# Fitting a minibinder to a GNAT acetyltransferase

The surface this binder covers runs from a groove lined by helices and loops, across a patch of hydrophobic side chains, to the edge of a sheet. It belongs to a GNAT family acetyltransferase from Lactobacillaceae, and our sequence may be just one domain of that protein. All structures and binding effects here are computed, not measured.

The target's sequence: MEIKQVTGKSGAVFEDALAIRLAVFVREQGVPEALEKDNDDAIATHYVGYVAGQPVVTLRTVLTDQRLHIQRVATIQSARHHGYAATLMTHVLDQAQADDHVQSAYLGAQLTALGFYDRLGFTPHGDVFEEAGIMHRQMVKSLK

The starting minibinder, 68 residues long: GKIKIVKMKRLPSLEKFWSSFFDAAEPLRVFLVEDENGEEYVMVLYPFRGKLEVAIEPAKYFRNFLKN

Co-folded model of the target and the binder:
Amino acid sequence: MEIKQVTGKSGAVFEDALAIRLAVFVREQGVPEALEKDNDDAIATHYVGYVAGQPVVTLRTVLTDQRLHIQRVATIQSARHHGYAATLMTHVLDQAQADDHVQSAYLGAQLTALGFYDRLGFTPHGDVFEEAGIMHRQMVKSLK
Amino acid sequence: GKIKIVKMKRLPSLEKFWSSFFDAAEPLRVFLVEDENGEEYVMVLYPFRGKLEVAIEPAKYFRNFLKN
């Protein structure tokens, strides 16, 4: 899998990330498009994994006060169950580990995904909460 | 705060639906439940670290998934 990244909301990598997000969160999960697209796209770093030239998995990160907020983790339906989300997450976490400006990573995990993030070294913080009709739990990983 | 559940109905279609979105999804058990005051909730049993955990939220948050 080839991984590309871009900071900000322009160019082919961002458009590929947005296309995956719309397919997964808006079309499949029913999240309103107005909530899926937000102002953080302009300051986020967008990551896309490509297999045979096809964009199959994405996530974005926003760094604030040395905390890396991982958001919008999505794999297209036809590419699920191949480990692409784990590969992309590992790549991002390895970069974050090496970056002196990053002390921790956090995300809101859907309940069906808690084991996945647990195996990547995340720990739950706080109670289950609802967002966009899906139950989540915050998870945090210390990187230093 | 415990809710006193007086009715319970499993939602296997929602279990399958929610588990289909993620690359390495783990199984869920999902119920529509009613308390003694007639209020409805969605209750989810999910595995985590060798335990079965419980989450419960008002059913109104899941209206689009609960259509008959």
């Amino acid at each position: 899998m080839e991984i590309k990244q871009v900071t900000g909301k322009s160019g082919a990598v961002f458009e590929d990330a947005l296309a995956i997000r719309l397919a997964v969160f808006v079309r499949e999960q029913g999240v309103p498009e107005a909530l899926e697209k937000d102002n953080d796209d302009a300051i986020a770093t967008h990551y896309v994994g490509y297999v045979a030239g096809q964009p199959v998995v994405t996530l974005r990160t926003v760094l604030t006060d040395q905390r890396l907020h991982i958001q919008r983790v999505a794999t297209i339906q036809s590419a699920r169950h191949h480990g692409y989300a784990a590969t992309l997450m590992t790549h991002v976490l390895d970069q974050a580990q090496a970056d002196d400006h990053v002390q921790s990573a956090y995300l809101g995990a859907q309940l069906t995904a808690l084991g996945f993030y647990d195996r990547l070294g995340f720990t739950p913080h706080g109670d289950v909460f609802e967002e966009a009709g899906i139950m989540h739990r915050q998870m945090v990983k210390s990187l230093k | 705060g415990k809710i006193k559940i007086v009715k319970m109905k499993r939602l296997p279609s929602l279990e399958k639906f929610w588990s289909s979105f993620f690359d390495a999804a783990e199984p869920l058990r999902v119920f529509l439940v009613e308390d003694e005051n007639g209020e409805e909730y969605v209750m989810v049993l999910y595995p985590f670290r060798g335990k079965l955990e419980v989450a419960i939220e008002p059913a109104k948050y899941f209206r689009n998934f609960l259509k008959n």

The binder lays a long loop, roughly positions 20 to 28, into the groove, while its strands cover the target's L111, L114 and M135. Its two helices sit alongside. Each trial makes one or two replacements in the current lead, the best design so far, and is compared with it.

## The binder's helices

Should we worry that F17K, in the binder's first helix, spoils binding? No, it is predicted to enhance it. The phenylalanine only grazes the target's E28, whereas the lysine rests against Q29, and the binder's long loop gains contacts with the target's V73, T75 and H81. A positive charge may suit the neighborhood of acidic E28, although no salt bridge appears. K17 joins the current lead.

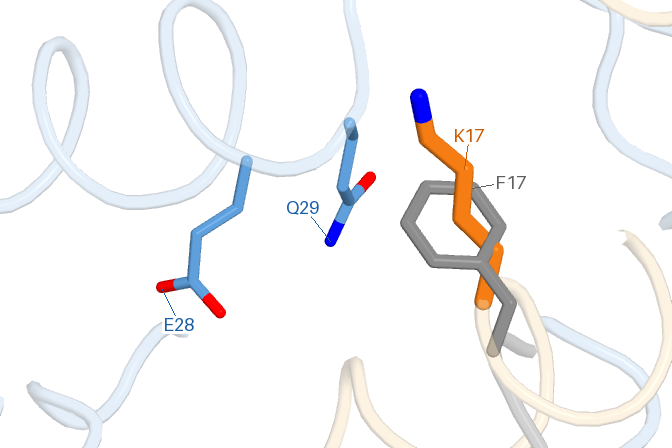
F17K beside the target's E28 and Q29, with the old side chain gray, the new one orange and target residues blue. Dashes in these pictures mark polar contacts in a single prediction; only those that persist from model to model count as bonds in the text.

Does F65Q, in the second helix, bind worse than the current lead? No, it is predicted to bind better. F65 lies against the target's Q29, G133 and I134. Glutamine keeps G133 and hydrogen-bonds to the backbone of Q29, which suggests that this edge rewards a polar partner for exposed backbone. Q65 is carried forward.

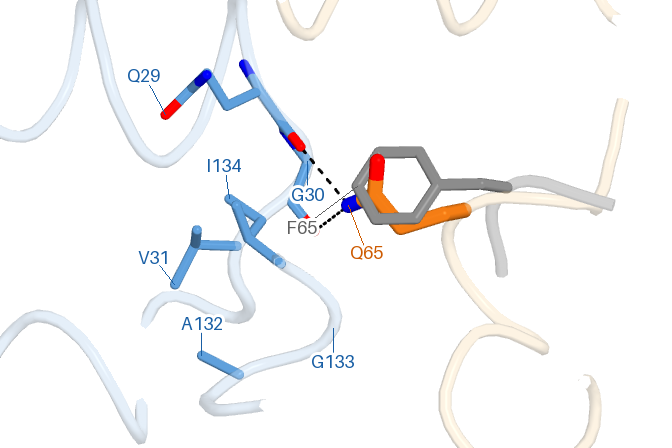
F65Q with the target's Q29, G30, G133 and I134.

## Loops, strands and the rim

Is R49V predicted to strengthen or weaken binding? It should weaken it greatly. From a binder loop, R49 leans on the target's D118 and forms a salt bridge with it. Short, uncharged valine makes no lasting contact, and the binder adopts a different pose. The charge pair probably helps hold it in place, so R49 stays.

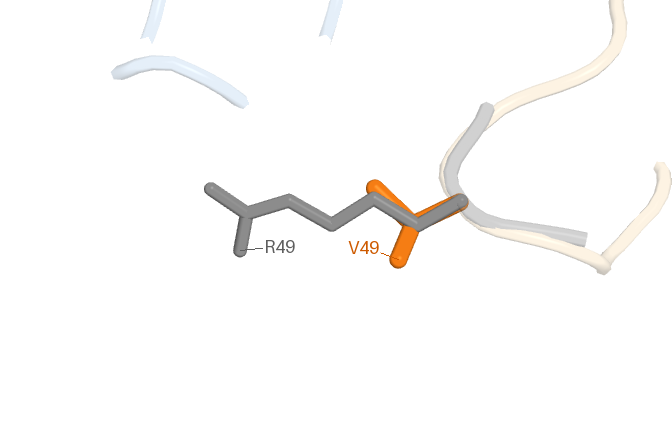
R49V, with the old binder laid onto the new pose and no target residue near enough to draw.

If we make F21E in the long loop, do we lose affinity? Yes, predicted affinity falls. F21 sits against the target's Q29, while glutamate touches F25 and hydrogen-bonds to Q110. Despite that new bond, a charged group may be a poor substitute for a ring beside the target's hydrophobic V24 and F25.

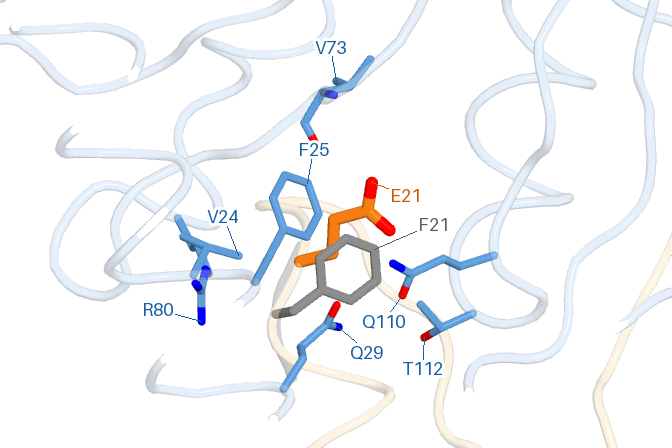
F21E among the target's V24, F25, Q29 and Q110.

How do L28E and E57D together change binding? They are predicted to erode it severely. In the current lead, the binder's L28 nestles against the target's L111 and T112, and E57, on the fourth strand, touches M135. The variant cannot be placed with confidence, so its contacts are unknown. A charge beside L111 could be costly, but neither replacement is tested alone.

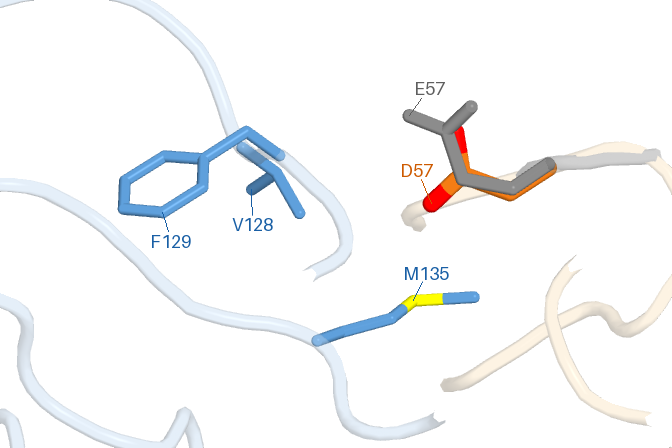
E57D near the target's V128, F129 and M135, with the variant laid onto the earlier design's pose.

Does K17Q hurt or help? It hurts predicted binding. The lysine only brushes the target's E28 and Q29 in the current lead, and glutamine settles against Q29. Elsewhere, the binder's D23 loses contact with R80, and its Q65 loses the bond to Q29's backbone. The result fits the idea that lysine contributes more through charge than through packing.

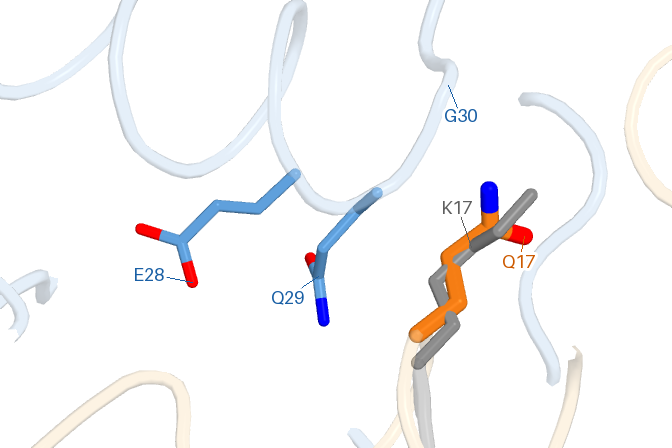
K17Q beside the target's E28, Q29 and G30.

Is there reason to fear pairing K17W with E57D? Yes, binding is predicted to worsen sharply. Tryptophan leans on the target's Q29, and the shorter aspartate still touches M135. However, the binder's F22 and Y46 lose the target's V73 and V128 respectively, and the Q65 hydrogen bond disappears. Either replacement could be responsible, and the current lead keeps K17 and E57.

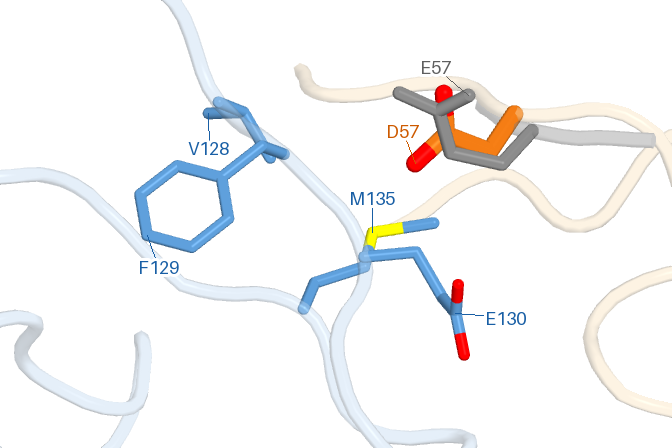
E57D, made together with K17W, near the target's V128, E130 and M135.

## The long loop in the groove

Is D23N a poorer binder than the current lead? Yes, it is predicted to be far poorer. The binder's D23 tucks against the target's T75, R80 and A85 and hydrogen-bonds to the backbone of H81, Y84 and A85, where a loop turns into a helix. Asparagine merely skims R80 and H81, and the binder's E26 loses its backbone bonds to T112. Backbone NH groups at the start of a helix favor negative charge, which may explain why a neutral look-alike fares so badly.

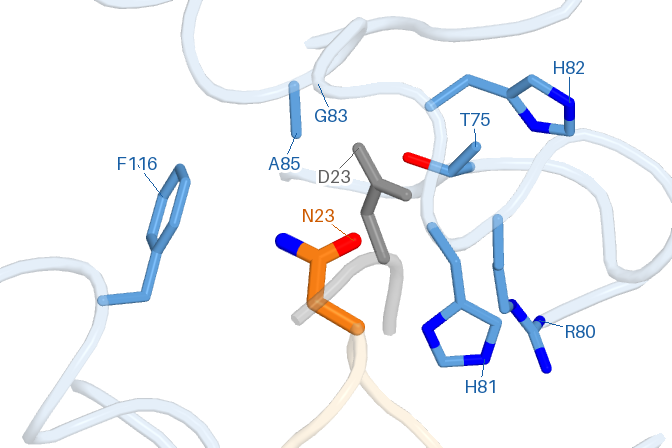
D23N among the target's T75, R80, H81, G83 and A85.

Would D23W tighten or loosen binding? The prediction is a much looser hold. Tryptophan presses against the target's T75, R80, A85 and F116, and its backbone still bonds to H81, but the aspartate's other hydrogen bonds vanish. So does the salt bridge from the binder's E26 to the target's R119. Bulk apparently cannot replace the carboxylate, and D23 stays.

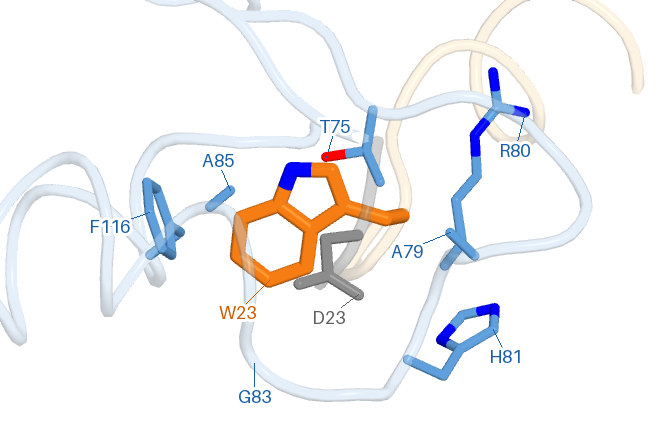
D23W with the target's T75, R80, H81, A85 and F116.

Do F22Y and A25K together cost affinity? Yes, predicted affinity drops steeply. The binder's F22 fits among the target's V73, A113, F116 and Y117, of which tyrosine keeps only A113. The binder's A25 touches T112, while lysine finds no stable partner. The pocket may have no room for a hydroxyl, though the pairing prevents us from assigning blame.

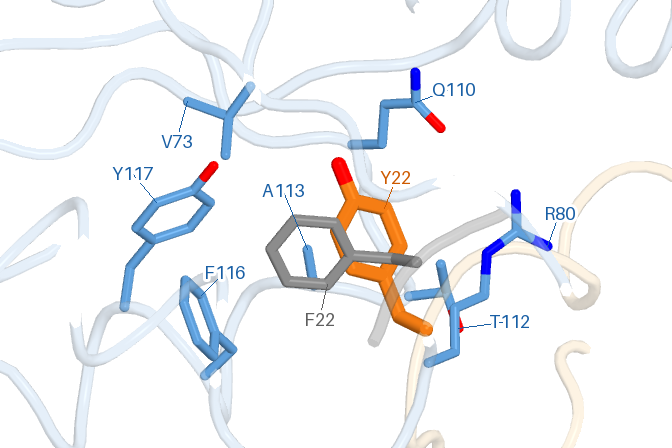
F22Y near the target's V73, A113, F116 and Y117.

What does L28F do to binding? It is expected to undermine it badly. The binder's leucine touches both L111 and T112 on the target, but phenylalanine retains only T112. Further along the loop, D23 loses its contact with R80 and its backbone pairing with H81. The larger, flat ring seems to fit poorly and unsettle the loop.

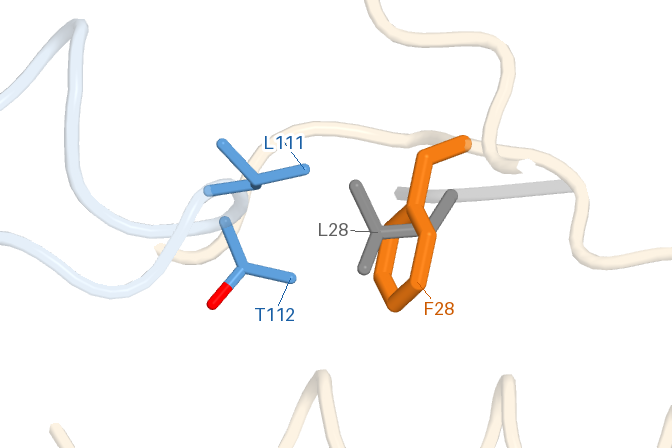
L28F beside the target's L111 and T112.

Is L28P a help or a hindrance? It is a major hindrance to predicted binding. Proline also keeps the target's T112 and loses L111, and the binder's D23 gives up the same contacts with R80 and H81. Since both a larger and a smaller side chain fall short, leucine's shape probably matters as well as its hydrophobicity. The current lead keeps L28.

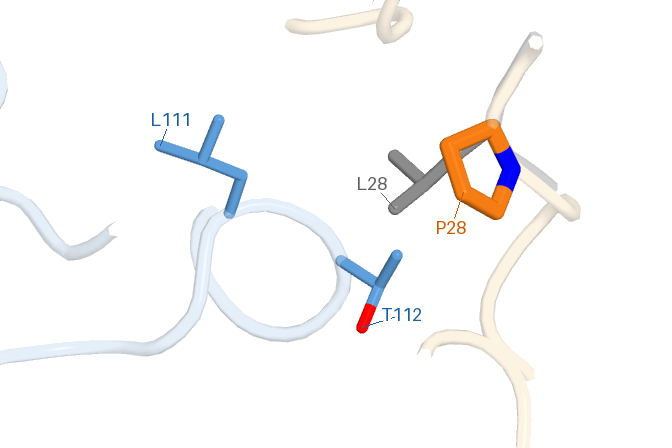
L28P beside the target's L111 and T112.

## The sheet and the groove wall

Might V44I with Y46L, both on the binder's third strand, damage binding? Yes, the predicted damage is large. Isoleucine keeps valine's contacts with the target's L111 and M135, while leucine keeps tyrosine's L111 and L114 but loses V128. The binder's L28 and V42 also slip off L111 and M135 respectively. The hydrophobic patch may be sensitive to shape, though we cannot tell which replacement matters more.

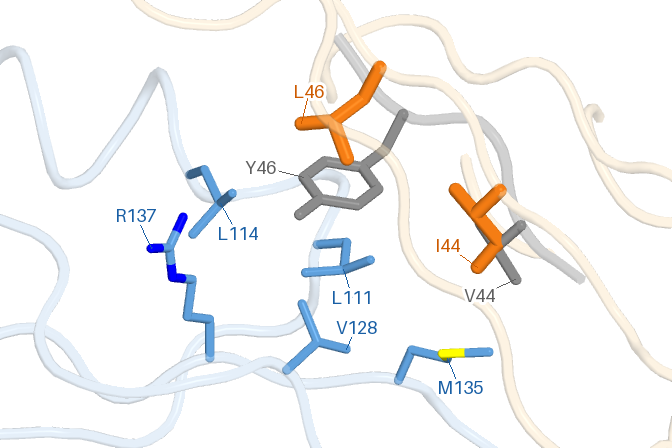
V44I and Y46L with the target's L111, L114, V128 and M135.

Does F21Q with R49H fall behind the current lead? Yes, it is far behind in predicted binding. Glutamine leaves the ring's place against the target's Q29, touching A74 and R80 and bonding to the backbone of V73 and T75. Histidine still touches D118, but a hydrogen bond replaces the salt bridge. The binder's D23 also loses bonds to H81 and Y84. Both replacements remove features that seemed useful earlier, so either may contribute.

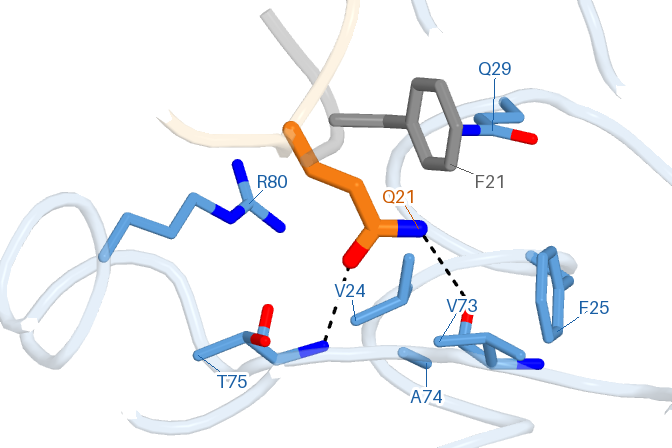
F21Q among the target's Q29, V73, A74, T75 and R80.

Should F21Y with E57Q strengthen or weaken binding? The pair is predicted to strengthen it. Where phenylalanine touches only the target's Q29, tyrosine also reaches V24, F25, Q110 and T112, and its backbone bonds to R80. Q57 keeps the glutamate's contact with M135 and adds a hydrogen bond to the backbone of V128. A ring with a polar tip plausibly suits the mixed groove wall, and losing a negative charge near the target's E130 could help too. Neither can take sole credit, and both enter the current lead.

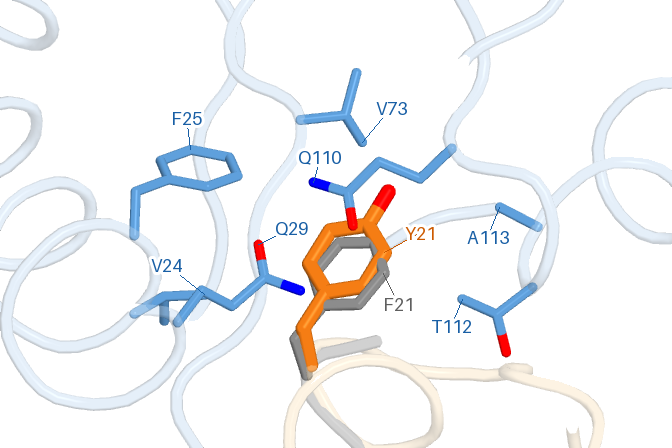
F21Y with the target's V24, F25, Q29, Q110 and T112.

Do we give up affinity by making Y21E? Yes, a great deal is predicted to go. Glutamate touches the target's V24, A74 and R80 but abandons the tyrosine's contacts with F25, Q29, Q110 and T112. The binder's D23 also loses its packing against A85. As with F21E, the wall seems to prefer an aromatic ring to an acid.

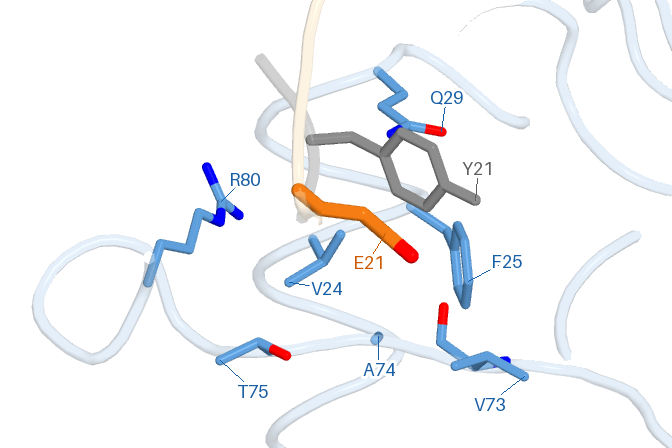
Y21E among the target's V24, F25, Q29, A74 and R80.

## The first helix and the fourth strand

How does binding respond to S19N combined with Y21E? It is predicted to deteriorate sharply. At position 19, in the binder's first helix, serine and asparagine both just graze the target's T112. Glutamate keeps only Q29 of the tyrosine's partners. Y21E is very costly by itself, so it could account for this result.

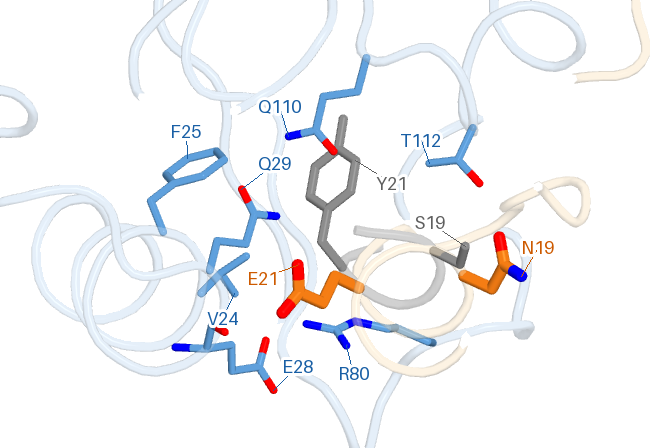
S19N and Y21E with the target's V24, F25, Q29 and T112.

Does S19N alone hurt or help? It hurts predicted binding, though less than the pair does. Asparagine, like serine, makes only glancing contact with the target's T112, so the local contacts do not explain the loss. The effect may be indirect, since the binder's K17 loses E28 and Q29 and its Y21 loses V24. S19 stays.

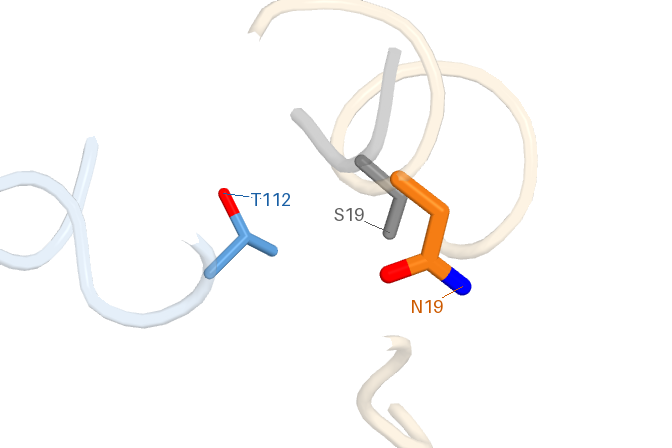
S19N beside the target's T112.

Should we be concerned about Q57L? No, it seems to leave predicted binding about the same. Leucine gives up the hydrogen bond to the target's V128 backbone, keeps M135, and adds packing against F129 and E130. The extra packing may offset the lost bond. With no clear gain, the current lead keeps Q57.

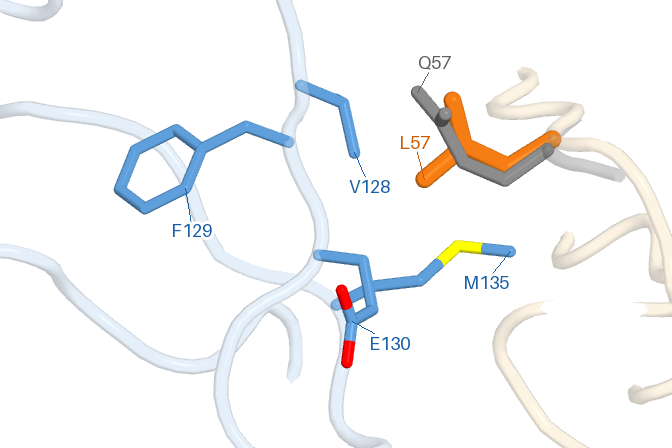
Q57L with the target's V128, F129, E130 and M135.

## The design and its target

The best design overall carries F17K, F21Y, E57Q and F65Q. It is predicted to bind far better than the starting binder, and its interface is modelled with confidence.

Its sequence: GKIKIVKMKRLPSLEKKWSSYFDAAEPLRVFLVEDENGEEYVMVLYPFRGKLEVAIQPAKYFRNQLKN

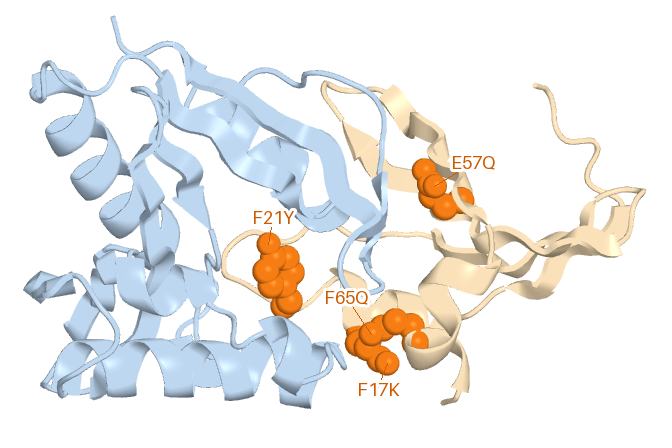
The final complex, with the target pale blue, the binder pale orange and the side chains that differ from the start as orange spheres.

In the groove, the predictions favor an aspartate at binder position 23, bonding to the target's backbone from H81 to A85. They favor an aromatic ring at 21, with tyrosine in the best design, and leucine at 28 against the target's L111 and T112. The binder's F22 sits against A113 and F116, and its E26 pairs with T112 and R119, although neither is varied alone.

Across the sheet, the binder's V42, V44, Y46 and F48 cover the hydrophobic patch around the target's L111, L114 and M135, with R49 forming a salt bridge to D118. At the rim, the predictions favor lysine at 17 near the target's E28, serine at 19, and glutamine at 65 for the backbone of Q29 and G30. Position 57 accepts neutral glutamine or leucine about equally.

The predictions argue against neutralizing D23, placing an acid at 21, swapping L28 for a ring, or removing the charge at 49. The paired trials also counsel caution over F22Y, A25K, E57D and changes at 44 and 46, without isolating any of them.